The target is acylphosphatase from Pseudomonadota, a small enzyme that hydrolyses acyl phosphates.

Target sequence: MTGVYRFRVRGRVQGVGFRQATQRRASQLGLDGWVRNLADGSVEGLAAGAPAALERLRQWLQHGPPTAWVDALDWQADAEPVEAGAGYQVRR

The binder is a nanobody, starting as: QVQLQESGGGLVQPGGSLRLSCAASGFTSSIKGMSWVRQAPGEGREWVSSIDYVVNIPYYDDSVKGRFTIARDNVKNTLYLLMDSLKSDDTAVYYCTTGMRDPVTGEKYDVWGQGTQVTVSS

The site spans the target's helical residues around Arg24, loops around Val16 and Pro66, and strand residues Arg12 and Trp69. Numbering is sequential along each chain, not by an antibody scheme. Every swap is in the binder, and each contact names the binder residue first. All structures and outcomes here come from computation rather than measurement, so real binding may differ.

## Variant 1: D52Q and Y59D

In CDR2, Asp52 rests against target Pro66, and Tyr59 against Gln20, Ala21 and Arg24. What do D52Q and Y59D do together?

Result: The pair is predicted to be strongly deleterious, and no reliable binding pose emerges. Neither swap can be blamed alone. The starting design remains the current lead.

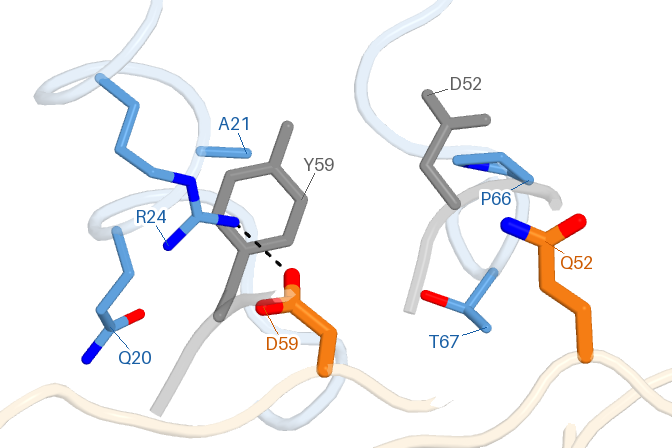
D52Q and Y59D near target Gln20, Ala21, Arg24 and Pro66, with old side chains gray, new ones orange and target residues blue. Each close-up shows one of several predicted models, with close polar atoms joined by dashes; only those that persist from model to model count as bonds in the text.

## Variant 2: I57L

Ile57 in CDR2 leans on target Arg24. Does moving its branch point with I57L matter?

Result: Predicted affinity is higher, and I57L is kept. Leu57 reaches Arg24, Arg25 and Gln28, probably fitting the helix better. The pose shifts: Asp52 trades Pro66 for a hydrogen bond to Trp60, Ser50 trades its Val16 backbone bond for Pro66, Val55 meets Arg25, and Trp47 leaves Gly15.

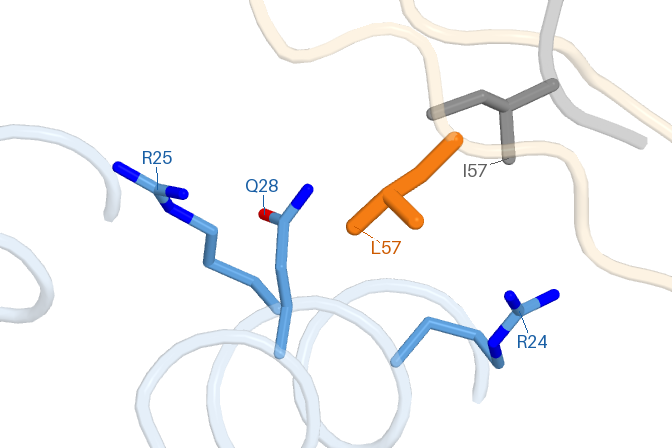
I57L beside target Arg24, Arg25 and Gln28.

## Variant 3: Y59W and Y109R

Tyr59 now contacts target Gln20, Ala21 and Pro65, while Tyr109 in CDR3 grazes Trp69. What follows from Y59W with Y109R?

Result: The pair is predicted to be neutral and is dropped. Trp59 lies against Gly17, Ala21 and Pro65 and hydrogen-bonds to the Gly17 backbone; Arg109 stays peripheral. The pose shifts and Asp52 loses Trp60, so gains and losses may cancel.

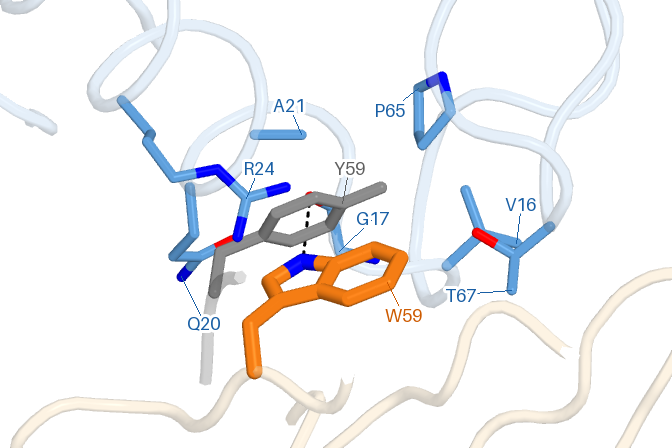
Y59W among target Gly17, Gln20, Ala21 and Pro65.

## Variant 4: V55T

Val55 in CDR2 sits against target Arg25 and Trp60, its backbone hydrogen-bonded to Gln28. How does the similarly shaped V55T fare?

Result: The predicted effect is negative, so valine stays. Thr55 holds no lasting contact, and the pose moves. A hydroxyl probably suits this spot less well than a methyl.

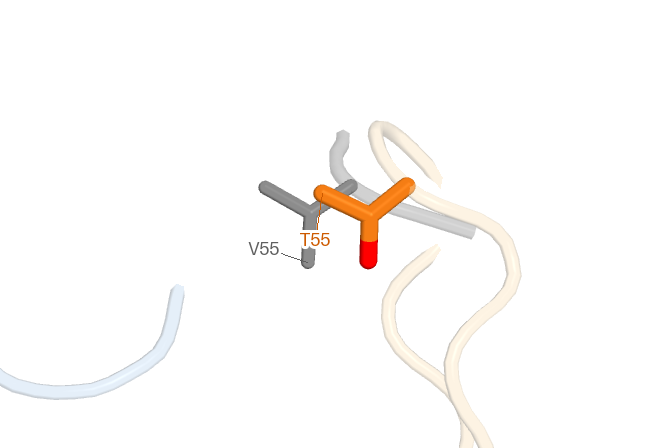
V55T, with the old binder overlaid on the new pose and no target residue near enough to draw.

## Variant 5: G99K

Gly99 in CDR3 only brushes target Pro66. What happens when G99K adds a long, charged side chain?

Result: The swap is predicted to be tolerated, leaving the current lead unchanged. Lys99 hydrogen-bonds to the backbones of His63, Pro65 and Ala68 and lies along Pro66 and Trp69. The cost of desolvating and ordering lysine may offset these contacts.

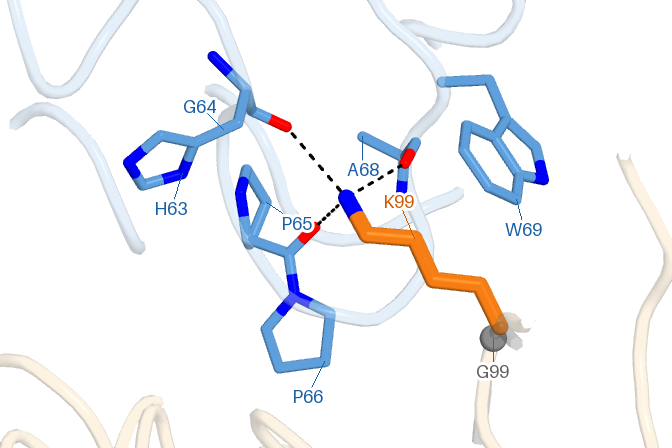
G99K beside target His63, Pro65, Pro66, Ala68 and Trp69.

## Variant 6: G33S and G99Y

Gly33 in CDR1 and Gly99 each skim target Pro66. What is expected of G33S with G99Y?

Result: Predicted affinity is far lower, and both swaps are discarded. The binder cannot be placed with confidence. Either side chain might crowd the target loop or strain the binder's backbone.

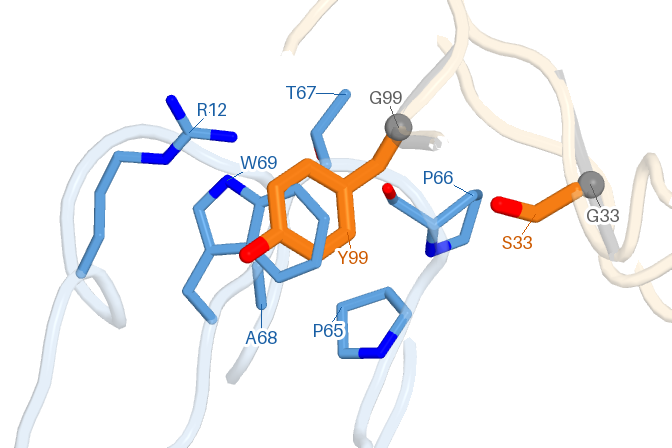
G33S and G99Y overlaid on the earlier pose, near target Arg12, Pro66 and Trp69.

## Variant 7: P58T

The backbone of Pro58 in CDR2 hydrogen-bonds to target Arg24. What does P58T change?

Result: It is predicted to be beneficial and joins the current lead. Thr58 keeps that bond, Asp110 gains one to Trp69, and Tyr59 leaves Gln20. The local contact does not explain the gain; removing proline may relax the backbone.

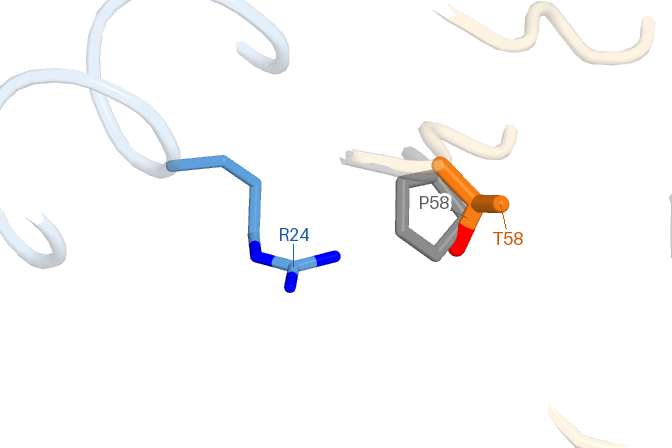
P58T next to target Arg24.

## Variant 8: G99Y

Gly99 now lightly touches target Pro66 and Trp69. How does G99Y behave alone?

Result: It is predicted to be severely damaging and is rejected. Tyr99 contacts Trp69, but hydrogen bonds from Lys108 to the Val70 backbone and from Asp110 to Trp69 disappear. The rigid ring may displace CDR3 where flexible lysine fits.

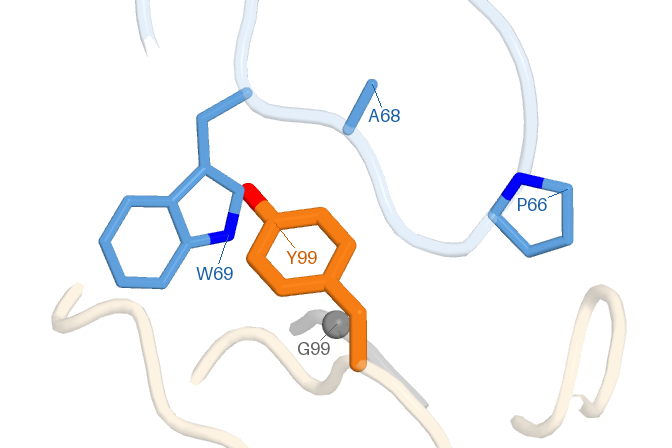
G99Y beside target Pro66, Ala68 and Trp69.

## Variant 9: D52N

Asp52 hydrogen-bonds to target Trp60. What comes of D52N, which keeps the size but removes the charge?

Result: The predicted effect is strongly negative, so aspartate stays. In a shifted pose, Asn52 rests on Pro66 and Val55 loses Arg25 and Gln28. The carboxylate is probably the better acceptor for the tryptophan's ring NH.

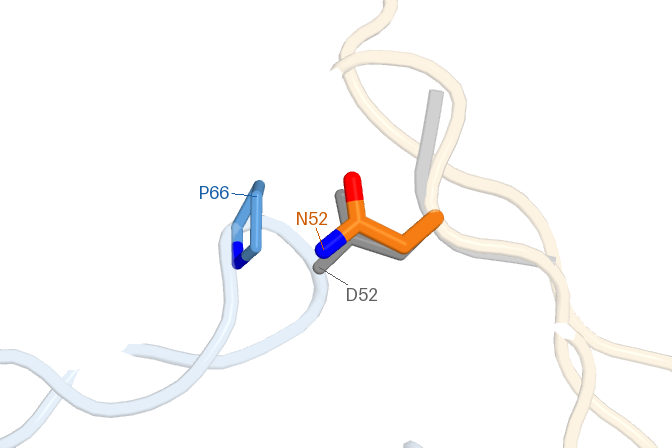
D52N near target Pro66, with the old binder overlaid on the new pose.

## Variant 10: L57K

Leu57 lies across target Arg24, Arg25 and Gln28. How does L57K compare?

Result: Predicted affinity is much lower, and leucine is retained. No dependable pose is found, plausibly because the target's arginines repel the added positive charge.

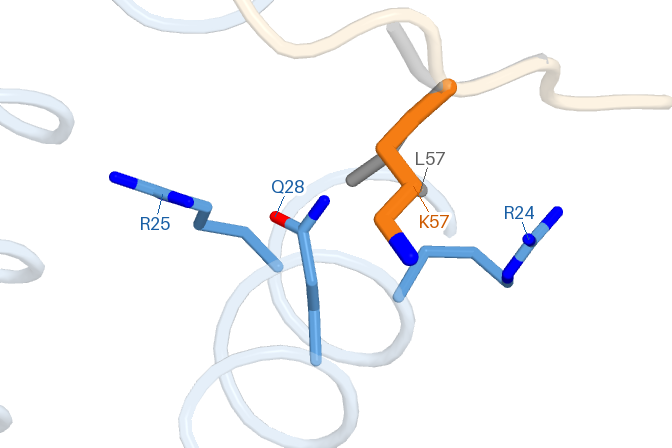
L57K overlaid on the earlier pose, beside target Arg24, Arg25 and Gln28.

## Variant 11: K108L

Lys108 in CDR3 contacts target Trp69, hydrogen-bonds to the Val70 backbone and forms a salt bridge with Asp71. What does K108L do?

Result: The swap is predicted to be neutral and is not adopted. Leu108 keeps only Trp69, and Asp110 loses its bond to that residue. These polar links seem to add little, perhaps because water competes for them.

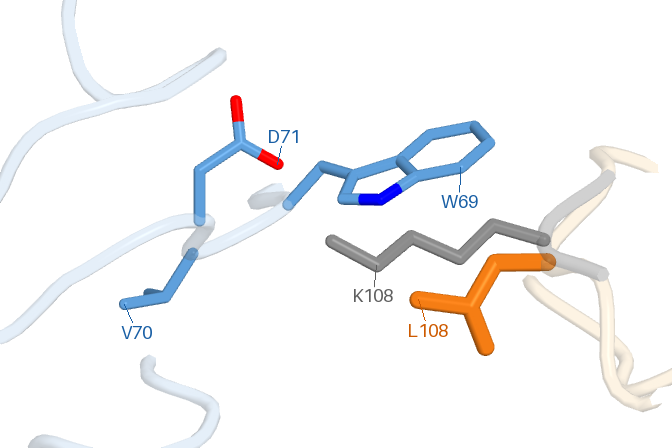
K108L beside target Trp69, Val70 and Asp71.

## Variant 12: V55P

Val55 still touches target Arg25 and Trp60 and bonds to Gln28 through its backbone. What is the effect of V55P?

Result: It is predicted to be highly deleterious and is set aside. Pro55 retains only Arg25, while Asp52 loses Trp60, Leu57 loses Arg24 and Tyr59 loses Pro65. Proline lacks a backbone NH and probably also distorts CDR2.

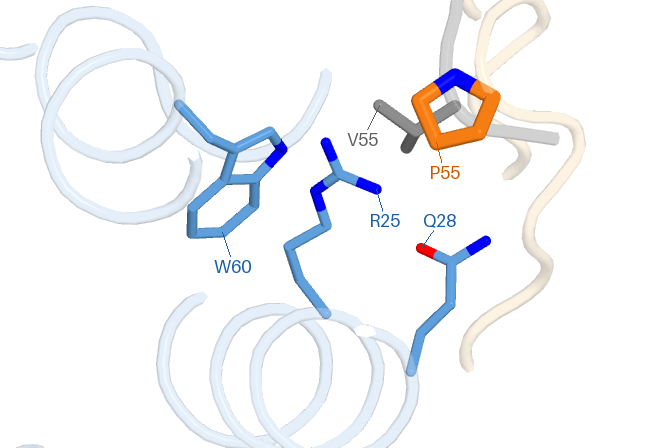
V55P among target Arg25, Gln28 and Trp60.

## Variant 13: L57W

Leu57 spans target Arg24, Arg25 and Gln28. What if L57W puts a large aromatic there?

Result: The predicted effect is sharply negative, and the current lead stands. Trp57 keeps Arg24 and Gln28, but the pose shifts, parting both it and Val55 from Arg25, and Asp52 from Trp60. The ring is probably too bulky.

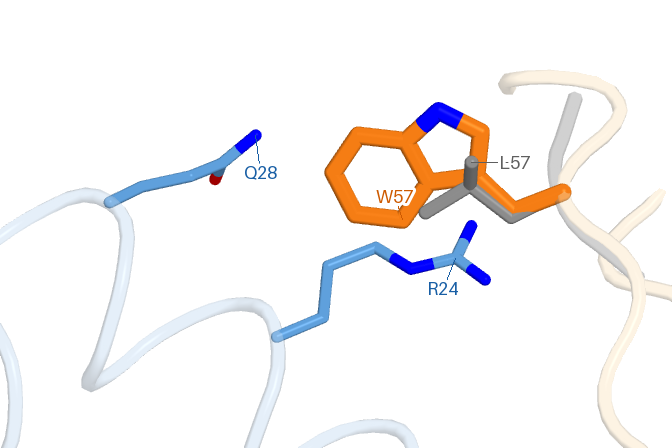
L57W near target Arg24 and Gln28, with the old binder overlaid on the new pose.

## Variant 14: G99K and R101T

Gly99 grazes target Pro66 and Trp69, while Arg101, also in CDR3, has no persistent contact. How do G99K and R101T fare together?

Result: The pair is predicted to be advantageous, and both carry forward. Lys99 repeats its variant 5 contacts, Thr101 brushes Trp69, and Lys108 loses its Val70 bond. Removing the binder's Arg101 may ease repulsion with the new lysine. However, R101T is never tested alone and P58T has arrived since variant 5, so the credit cannot be divided.

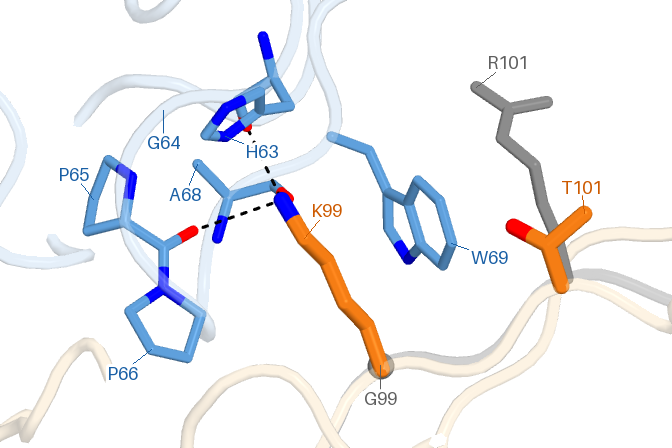
G99K and R101T near target His63, Pro65, Pro66, Ala68 and Trp69.

## Variant 15: I51V

Ile51 in CDR2 has a glancing contact with target Pro66. Does shortening it with I51V matter?

Result: Predicted affinity is essentially unchanged, so isoleucine stays. Val51 is just as marginal, suggesting that the missing carbon does little at the interface.

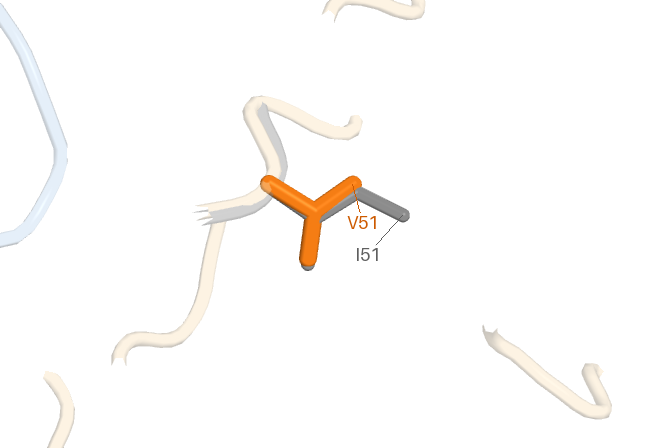
I51V, with no target residue near enough to draw.

## Variant 16: Y59P

Tyr59 now rests on target Ala21, Arg24 and Pro65. What follows from Y59P?

Result: The predicted effect is positive, and the swap is kept. Pro59 sits against Gln20 and Ala21, Ser35 meets and hydrogen-bonds to Thr67, and Leu57 replaces Val55 against target Trp60. The compact ring may let the surfaces settle closer.

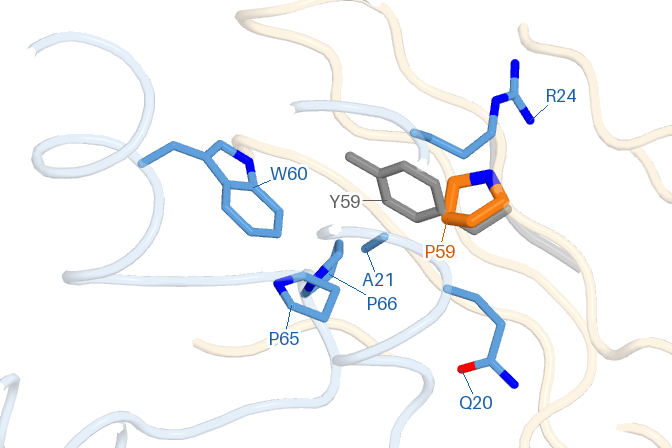
Y59P near target Gln20, Ala21, Arg24 and Pro65.

## The design and its target

The best design carries I57L, P58T, Y59P, G99K and R101T. Its modelled interface is confident, and its predicted affinity is far higher than the starting design's.

Final sequence: QVQLQESGGGLVQPGGSLRLSCAASGFTSSIKGMSWVRQAPGEGREWVSSIDYVVNLTPYDDSVKGRFTIARDNVKNTLYLLMDSLKSDDTAVYYCTTKMTDPVTGEKYDVWGQGTQVTVSS

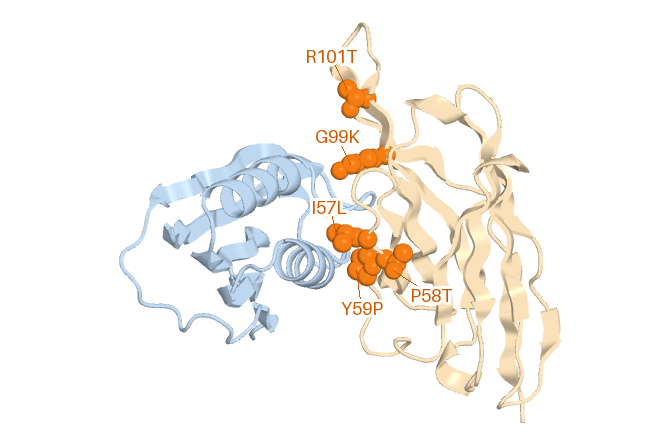
The final complex, with the target pale blue, the binder pale orange and side chains that differ from the start as orange spheres.

The predictions favor a CDR2 fitted closely to the target's helices: aspartate at 52 to bond with target Trp60, nonpolar valine at 55 against Arg25, and leucine at 57 across Arg24, Arg25, Gln28 and Trp60. Threonine is preferred at 58 and compact proline at 59. Binder Ser35, Trp47 and Ser50 cover the target's loops and Asp110 pairs with target Arg12, though none of these is varied.

In CDR3, the predictions favor lysine at 99, reaching the target backbone around Pro65, when it comes with threonine at 101. Position 108 accepts lysine or leucine against target Trp69. The swaps they disfavor are asparagine at 52, threonine or proline at 55, positive charge or a bulky ring at 57, and tyrosine at 99.